Scientist: The target is a thioredoxin domain-containing protein from Streptomycetaceae, possibly a single domain of it: MAAVGVHHPKEDAEFDFVLAHVGGPVLAYFWGVWAAACKDLEPVVKDVAREYAGRVAVVRTDIVRCPAATKRYEVLGAPTFVLIRDGEAVATTTEATDGAGVRAFLDAHL

The starting design is a 63-residue minibinder: SNHFTEKEETFIHNFTIFINIKEYLEKLKENPSKVSKKTIKQVEEALEKQKEITIKSLEEVLQ

Predicted starting complex, target first:
């Protein structure tokens, strides 16, 4: 299906599986239950995944359920967006708190 | 694994999350210039809530 939704790995093994199998850049959205700003981002991330389908795979990553991913990409807050190519962080932002911010981040680095 | 009861799997999961929050919190405290005191306090509250959840799930196993 061309319109791929947001990937929701339950833990690090599933996160690693998604990265290994999507075949292109990944936007990893790291979130935490303590971060109120993440509530407003849930519909935004869904819209971005649909809008950028085929250009980037969106992976919604729980900071505490995926501790190895969190450590690997040096995530110190929520929300954090990391653009990943071939397993490596190409760009990171903690400032994308709305749809315009997320889209600007992707457009600058894709 | 599949060798644990449902209650045991729930406890193991909850305990793992508790440890992960604790380790994340330690990382945040090692970077005080990059992390606000408000964020640290919020994660500390999340850790305490997870501790309660974990203990309750252990009590379910021990009944």

Where does it sit?

Colleague: The target's site has P67, T70 and K71 in helices, and V33, W34, I63, V64, R65, V75, L76 and G77 in loops. All structures here are predictions, and every binding outcome is computed from them, not measured.

Along the binder's first helix, H13 hydrogen-bonds to target R65, and I17 lies against the same arginine. Binder N20 hydrogen-bonds to the backbone of target V64 and touches V64 and P67, while I21 also meets V64. Binder Y24 sits among target W34, I63, T70 and L76 and hydrogen-bonds to the G77 backbone. Binder K27 and L28, with N31 and K34 in the following loop, gather around target L76. From the second helix, V43 meets target W34.

Scientist: Taking that design as the parent, what does the binder mutation N20H do?

Colleague: It is expected to reduce affinity sharply. The parent's asparagine bonds to the target's V64 backbone beside P67, but with histidine the binder cannot be placed reliably. Histidine can form hydrogen bonds too, so I would infer that its larger ring has the wrong geometry for this spot.

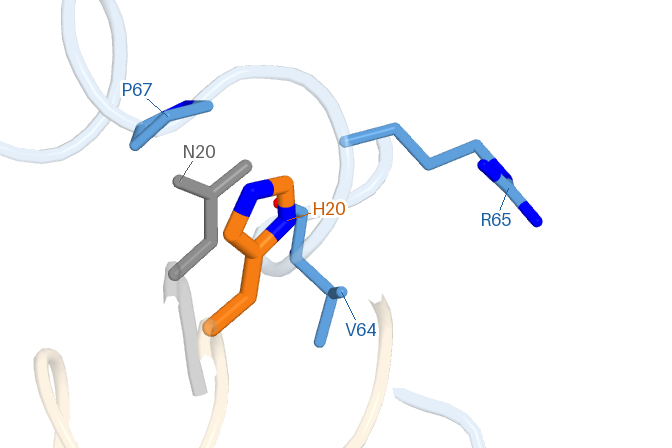
Binder mutation N20H near target V64, R65 and P67, with the old side chain gray, the new one orange and target residues blue. Throughout, dashed lines are the polar contacts of just the one model drawn; only those that persist from model to model count as bonds in the text.

Scientist: What about N20R?

Colleague: Predicted affinity is lower. The binder adopts a different pose, in which arginine bonds to the backbone of target L76 and leaves V64 and P67 behind. It is probably too long to reproduce asparagine's close fit. We stay with the starting design.

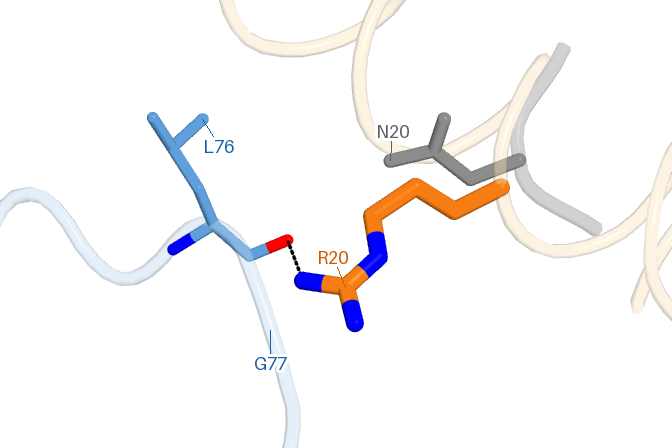
N20R with target L76 and G77, the old binder laid onto the new pose.

Scientist: Suppose H13R, I17Y, L28T and N31F go in together.

Colleague: That variant has much lower predicted affinity and no dependable placement. In the parent, positions 13 and 17 meet target R65, and 28 and 31 meet L76. An arginine near R65 might be repelled, and threonine offers L76 less nonpolar surface than leucine, but no one mutation can be blamed.

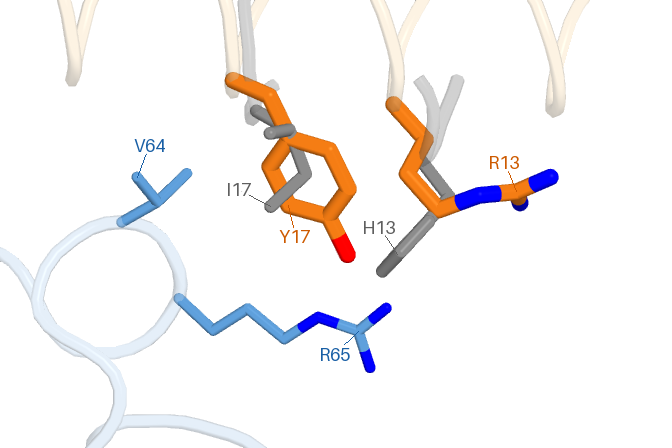
I17Y and H13R beside target V64 and R65.

Scientist: And Y24F?

Colleague: This is expected to enhance affinity, and it becomes the parent. Removing the hydroxyl gives up the hydrogen bond to target G77, yet the ring keeps its place among W34, I63, T70 and L76. Binder V35, in the loop, also comes into contact with L76. A partly buried hydroxyl must repay the cost of leaving water, and this one may not have done so.

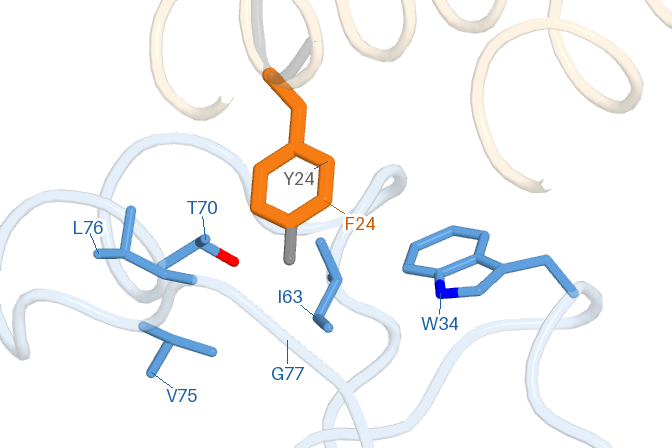
Y24F among target W34, I63, T70, V75, L76 and G77.

Scientist: How does K27M compare with that parent?

Colleague: Predicted affinity is about the same, so it is not kept. Lysine and methionine both lie against target L76. Each has a long, flexible chain, which suggests that this contact does not depend on lysine's charge.

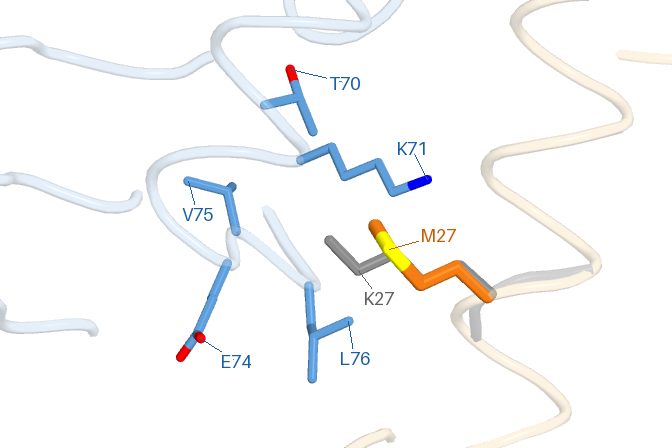
K27M near target T70, K71, E74, V75 and L76.

Scientist: What happens with Q42E?

Colleague: Affinity is expected to stay essentially level. In the parent, this second-helix glutamine touches target W34, and glutamate does likewise. Their shapes are nearly identical, and the added charge seems to make little difference. The glutamine stays.

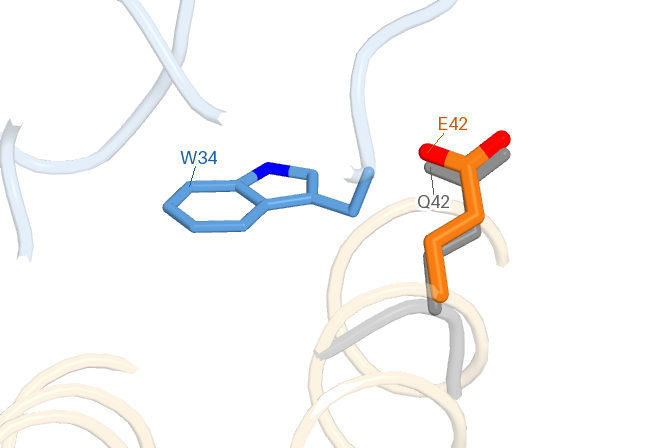
Q42E beside target W34.

Scientist: How does H13F fare?

Colleague: Predicted affinity falls steeply. Histidine's bond to target R65 disappears, and the pose shifts so that phenylalanine lies against target T70, K71, E74, V75 and L76. Meanwhile binder I17 loses R65, N20 loses its packing with V64, and K27 loses L76. The new ring appears to find a patch of its own at the expense of the existing interface.

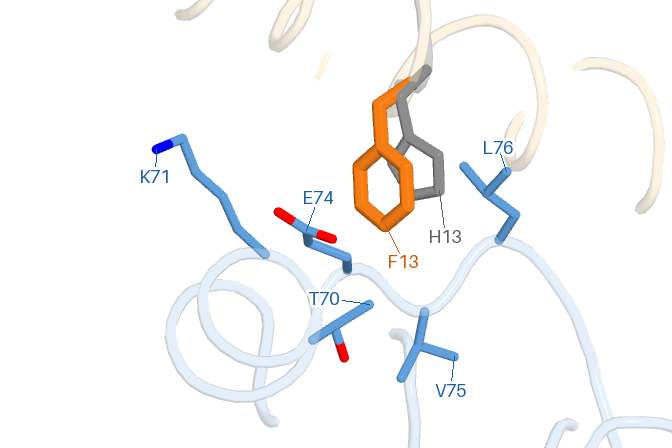
H13F with target T70, K71, E74, V75 and L76, the old binder laid onto the new pose.

Scientist: And L28I?

Colleague: There is no appreciable change in predicted affinity, and the parent stands. Both isomers touch target L76 from the end of the first helix. That nonpolar contact apparently tolerates either branching pattern.

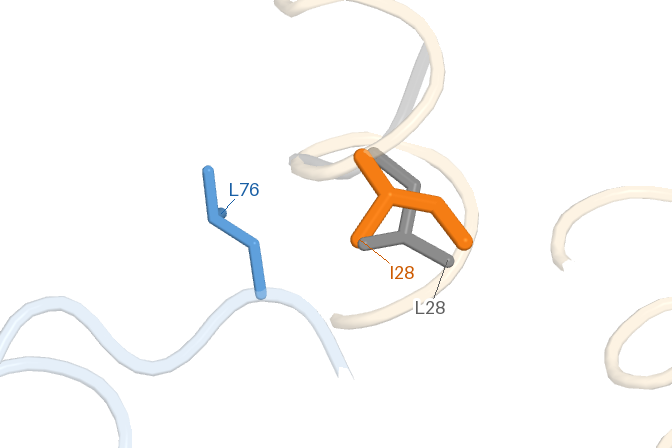
L28I next to target L76.

Scientist: What does N20L do?

Colleague: A large reduction in affinity is expected. Leucine still touches target V64, but loses the P67 contact and cannot make the backbone hydrogen bond. It is close to asparagine in size, so together with histidine and arginine it suggests that this position needs both a compact shape and a well-placed polar group.

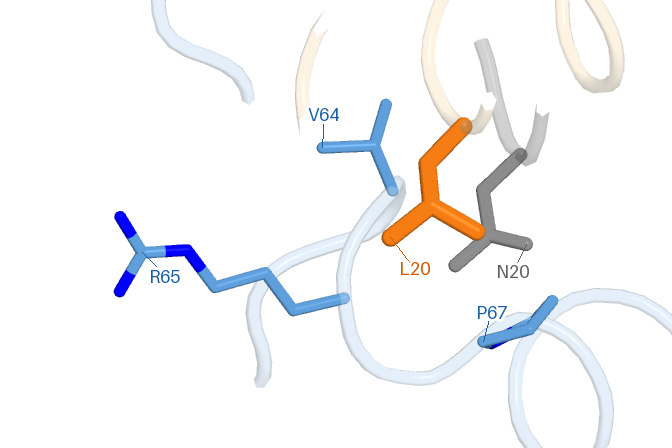
N20L near target V64, R65 and P67.

Scientist: What about A46E?

Colleague: Predicted affinity is higher. Alanine, on the second helix, has no consistent contact with the target, whereas glutamate reaches V33. Valine offers no charge to pair with, so the benefit plausibly comes from glutamate's nonpolar stem extending the interface. The parent now carries Y24F and A46E.

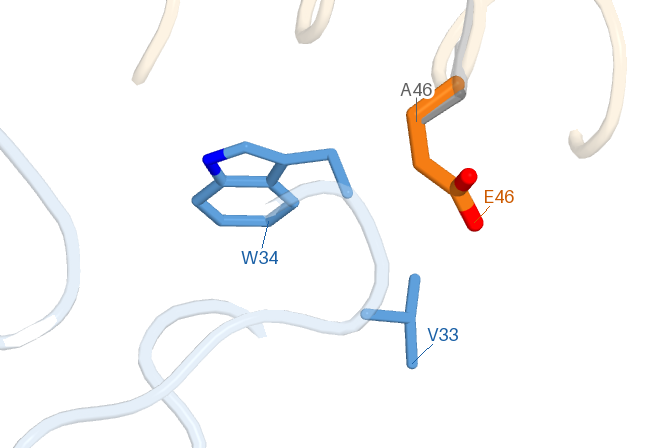
A46E beside target V33 and W34.

Scientist: Take H13E, I17F, N20M and V35M as one variant.

Colleague: Together they are expected to reduce affinity greatly, and the prediction settles on no clear complex. They alter the residues that meet target R65, V64, P67 and L76. Methionine cannot supply N20's side-chain hydrogen bond, which makes it a reasonable suspect, though the others may contribute.

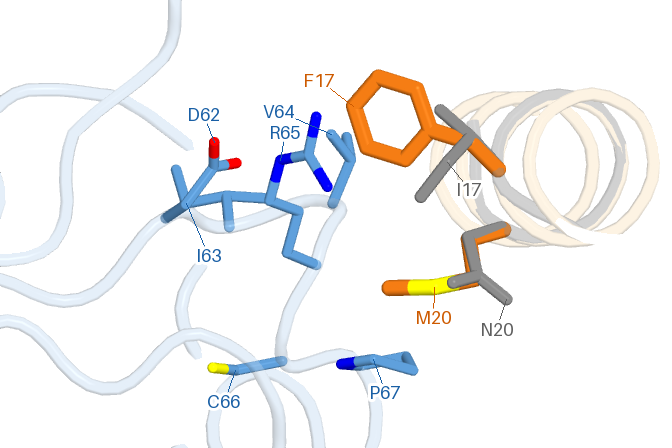
N20M and I17F near target D62, I63, V64, R65, C66 and P67, the variant laid onto the earlier design's pose.

Scientist: How about F24W, K27L, N31V and V43W?

Colleague: Predicted affinity is far lower, with the binder's position left uncertain. In the parent, F24 occupies the pocket between target W34 and L76, K27 and N31 touch L76, and V43 touches W34. Bulky tryptophans at 24 and 43 could crowd one another around W34, but their effects cannot be separated from the rest.

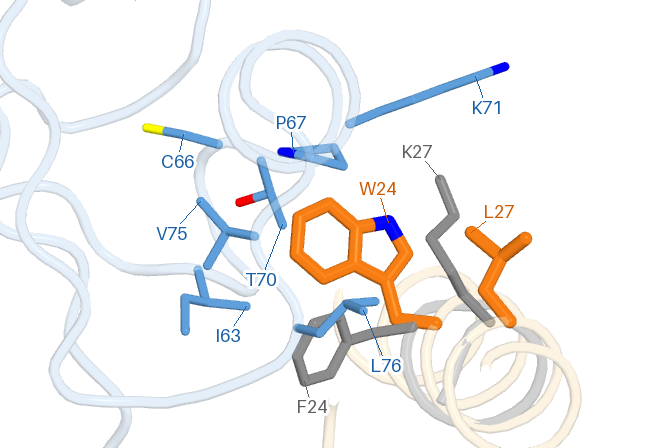
F24W and K27L with target I63, C66, P67, T70, K71, V75 and L76, the variant laid onto the earlier design's pose.

Scientist: And H13D, N14D, I21W and K27M?

Colleague: This combination is expected to enhance affinity, and all of it passes into the parent. Where I21 met only target V64, tryptophan spans V33, W34 and V64. M27 keeps L76 and adds K71. Neither aspartate holds a lasting target contact, so position 13 gives up its bond to R65, while position 14 had no regular contact to lose.

Scientist: Can we tell which mutation is responsible?

Colleague: No. The broader nonpolar coverage by W21 is an attractive explanation, and K27M alone made little difference on an earlier parent, but nothing here isolates the tryptophan. We do learn that the H13 bond is dispensable in this setting, so its loss alone may not explain H13F.

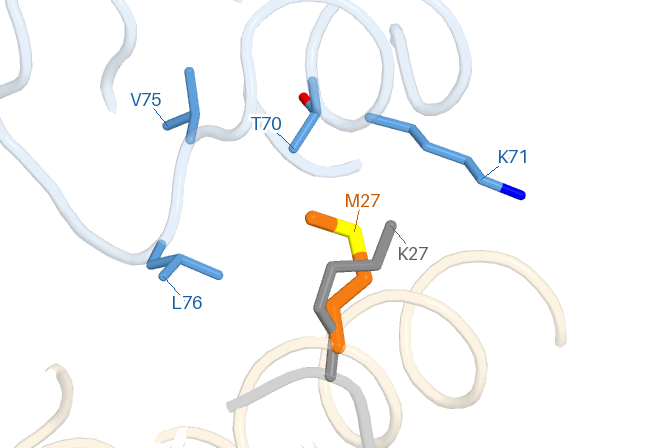
K27M with target T70, K71, V75 and L76.

Scientist: What does E23D do to this parent?

Colleague: It is expected to reduce affinity substantially. The first-helix glutamate only grazes target P67, and the shorter aspartate makes no persistent contact. So small a difference does not explain the size of the drop. Aspartate is less favorable within helices, which might matter, but that is conjecture.

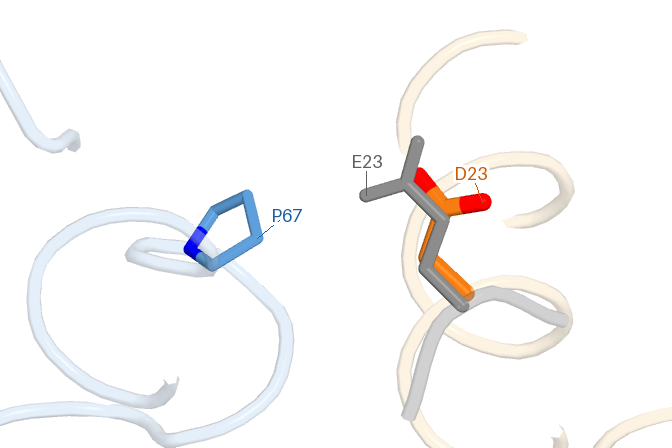
E23D near target P67.

Scientist: Consider N20I, M27P, L28Q and V35Y together.

Colleague: Predicted affinity drops a long way, and no trustworthy binding arrangement emerges. Isoleucine cannot make N20's bond to the target's V64 backbone, and the other mutations all change residues touching L76. Proline also tends to disrupt a helix. Any of these could contribute.

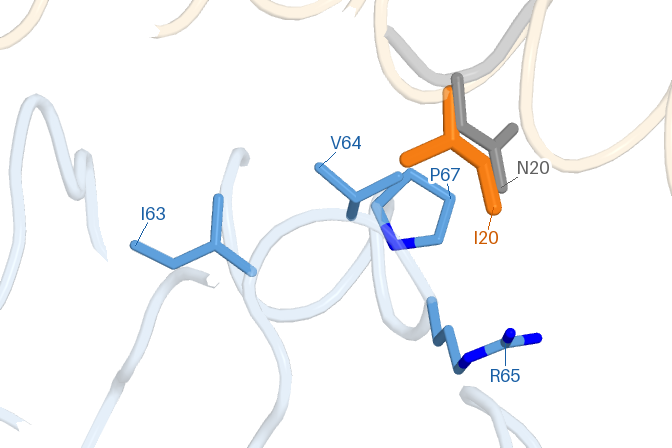
N20I with target I63, V64, R65 and P67, the variant laid onto the earlier design's pose.

Scientist: What about F24L?

Colleague: Much lower affinity is predicted. Phenylalanine bridges target W34, I63, T70 and L76, whereas the leucine variant has no well-defined placement. Being hydrophobic is apparently not enough. The pocket seems to need the reach and flat face that phenylalanine and tyrosine share.

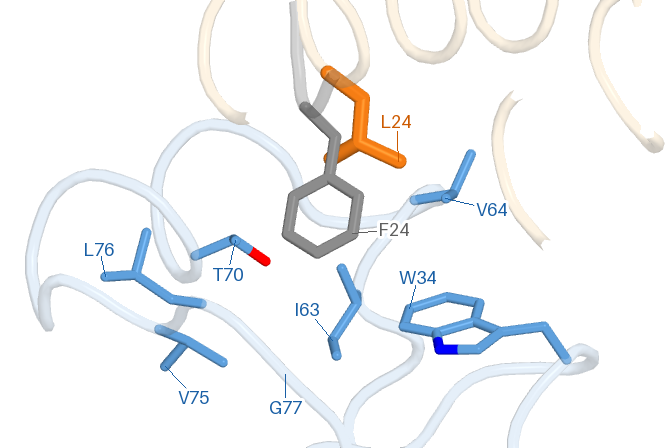
F24L among target W34, I63, V64, T70, V75, L76 and G77, the variant laid onto the earlier design's pose.

Scientist: And M27F?

Colleague: That mutation is expected to reduce affinity severely. Methionine lies along target K71 and L76, but with phenylalanine the complex cannot be modelled with confidence. Since lysine and methionine are both accommodated, a flexible, unbranched chain may fit where a rigid ring does not.

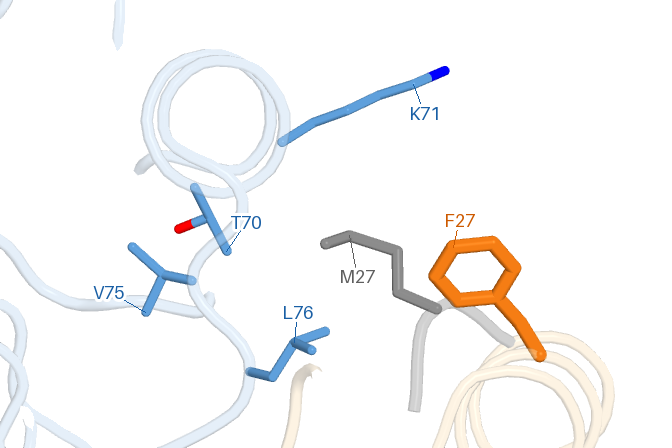
M27F near target T70, K71, V75 and L76, the variant laid onto the earlier design's pose.

Scientist: Which design comes out best overall?

Colleague: The one carrying H13D, N14D, I21W, Y24F, K27M and A46E. Its predicted affinity is far higher than the starting design's, and its interface is modelled with confidence.

Its sequence is: SNHFTEKEETFIDDFTIFINWKEFLEMLKENPSKVSKKTIKQVEEELEKQKEITIKSLEEVLQ

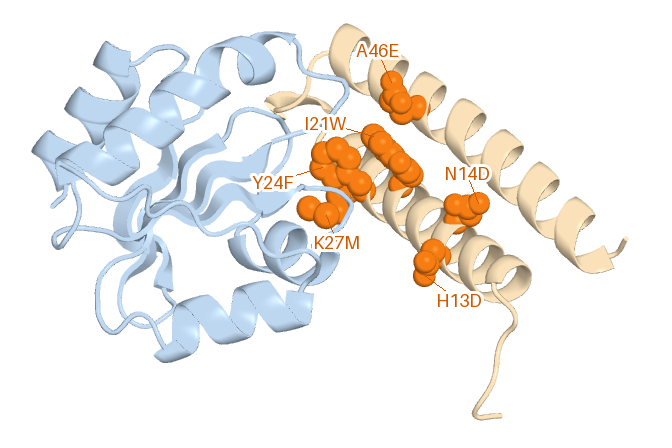
The whole final complex, with the target pale blue, the binder pale orange and side chains that differ from the start as orange spheres.

Scientist: So what does this target want from a binder?

Colleague: The predictions favor a mostly nonpolar interface with a precise polar anchor: binder N20, bonded to the target's V64 backbone beside P67. At binder position 24 they favor phenylalanine, over tyrosine and well over leucine, between target W34, I63, T70 and L76. Tryptophan at 21 covers target V33, W34 and V64, although its support comes from a combined variant.

Around target L76, they favor a flexible methionine or lysine at binder position 27 and leucine or isoleucine at 28, accompanied by N31, K34 and V35 in the loop. On the second helix, V43 and either glutamine or glutamate at 42 meet target W34, and glutamate is preferred to alanine at 46, where it reaches V33.

The predictions argue against replacing N20, shortening E23 to aspartate, putting leucine at 24, or putting phenylalanine at 13 or 27. They also suggest that a new contact is worth little if it displaces the binder from its existing fit.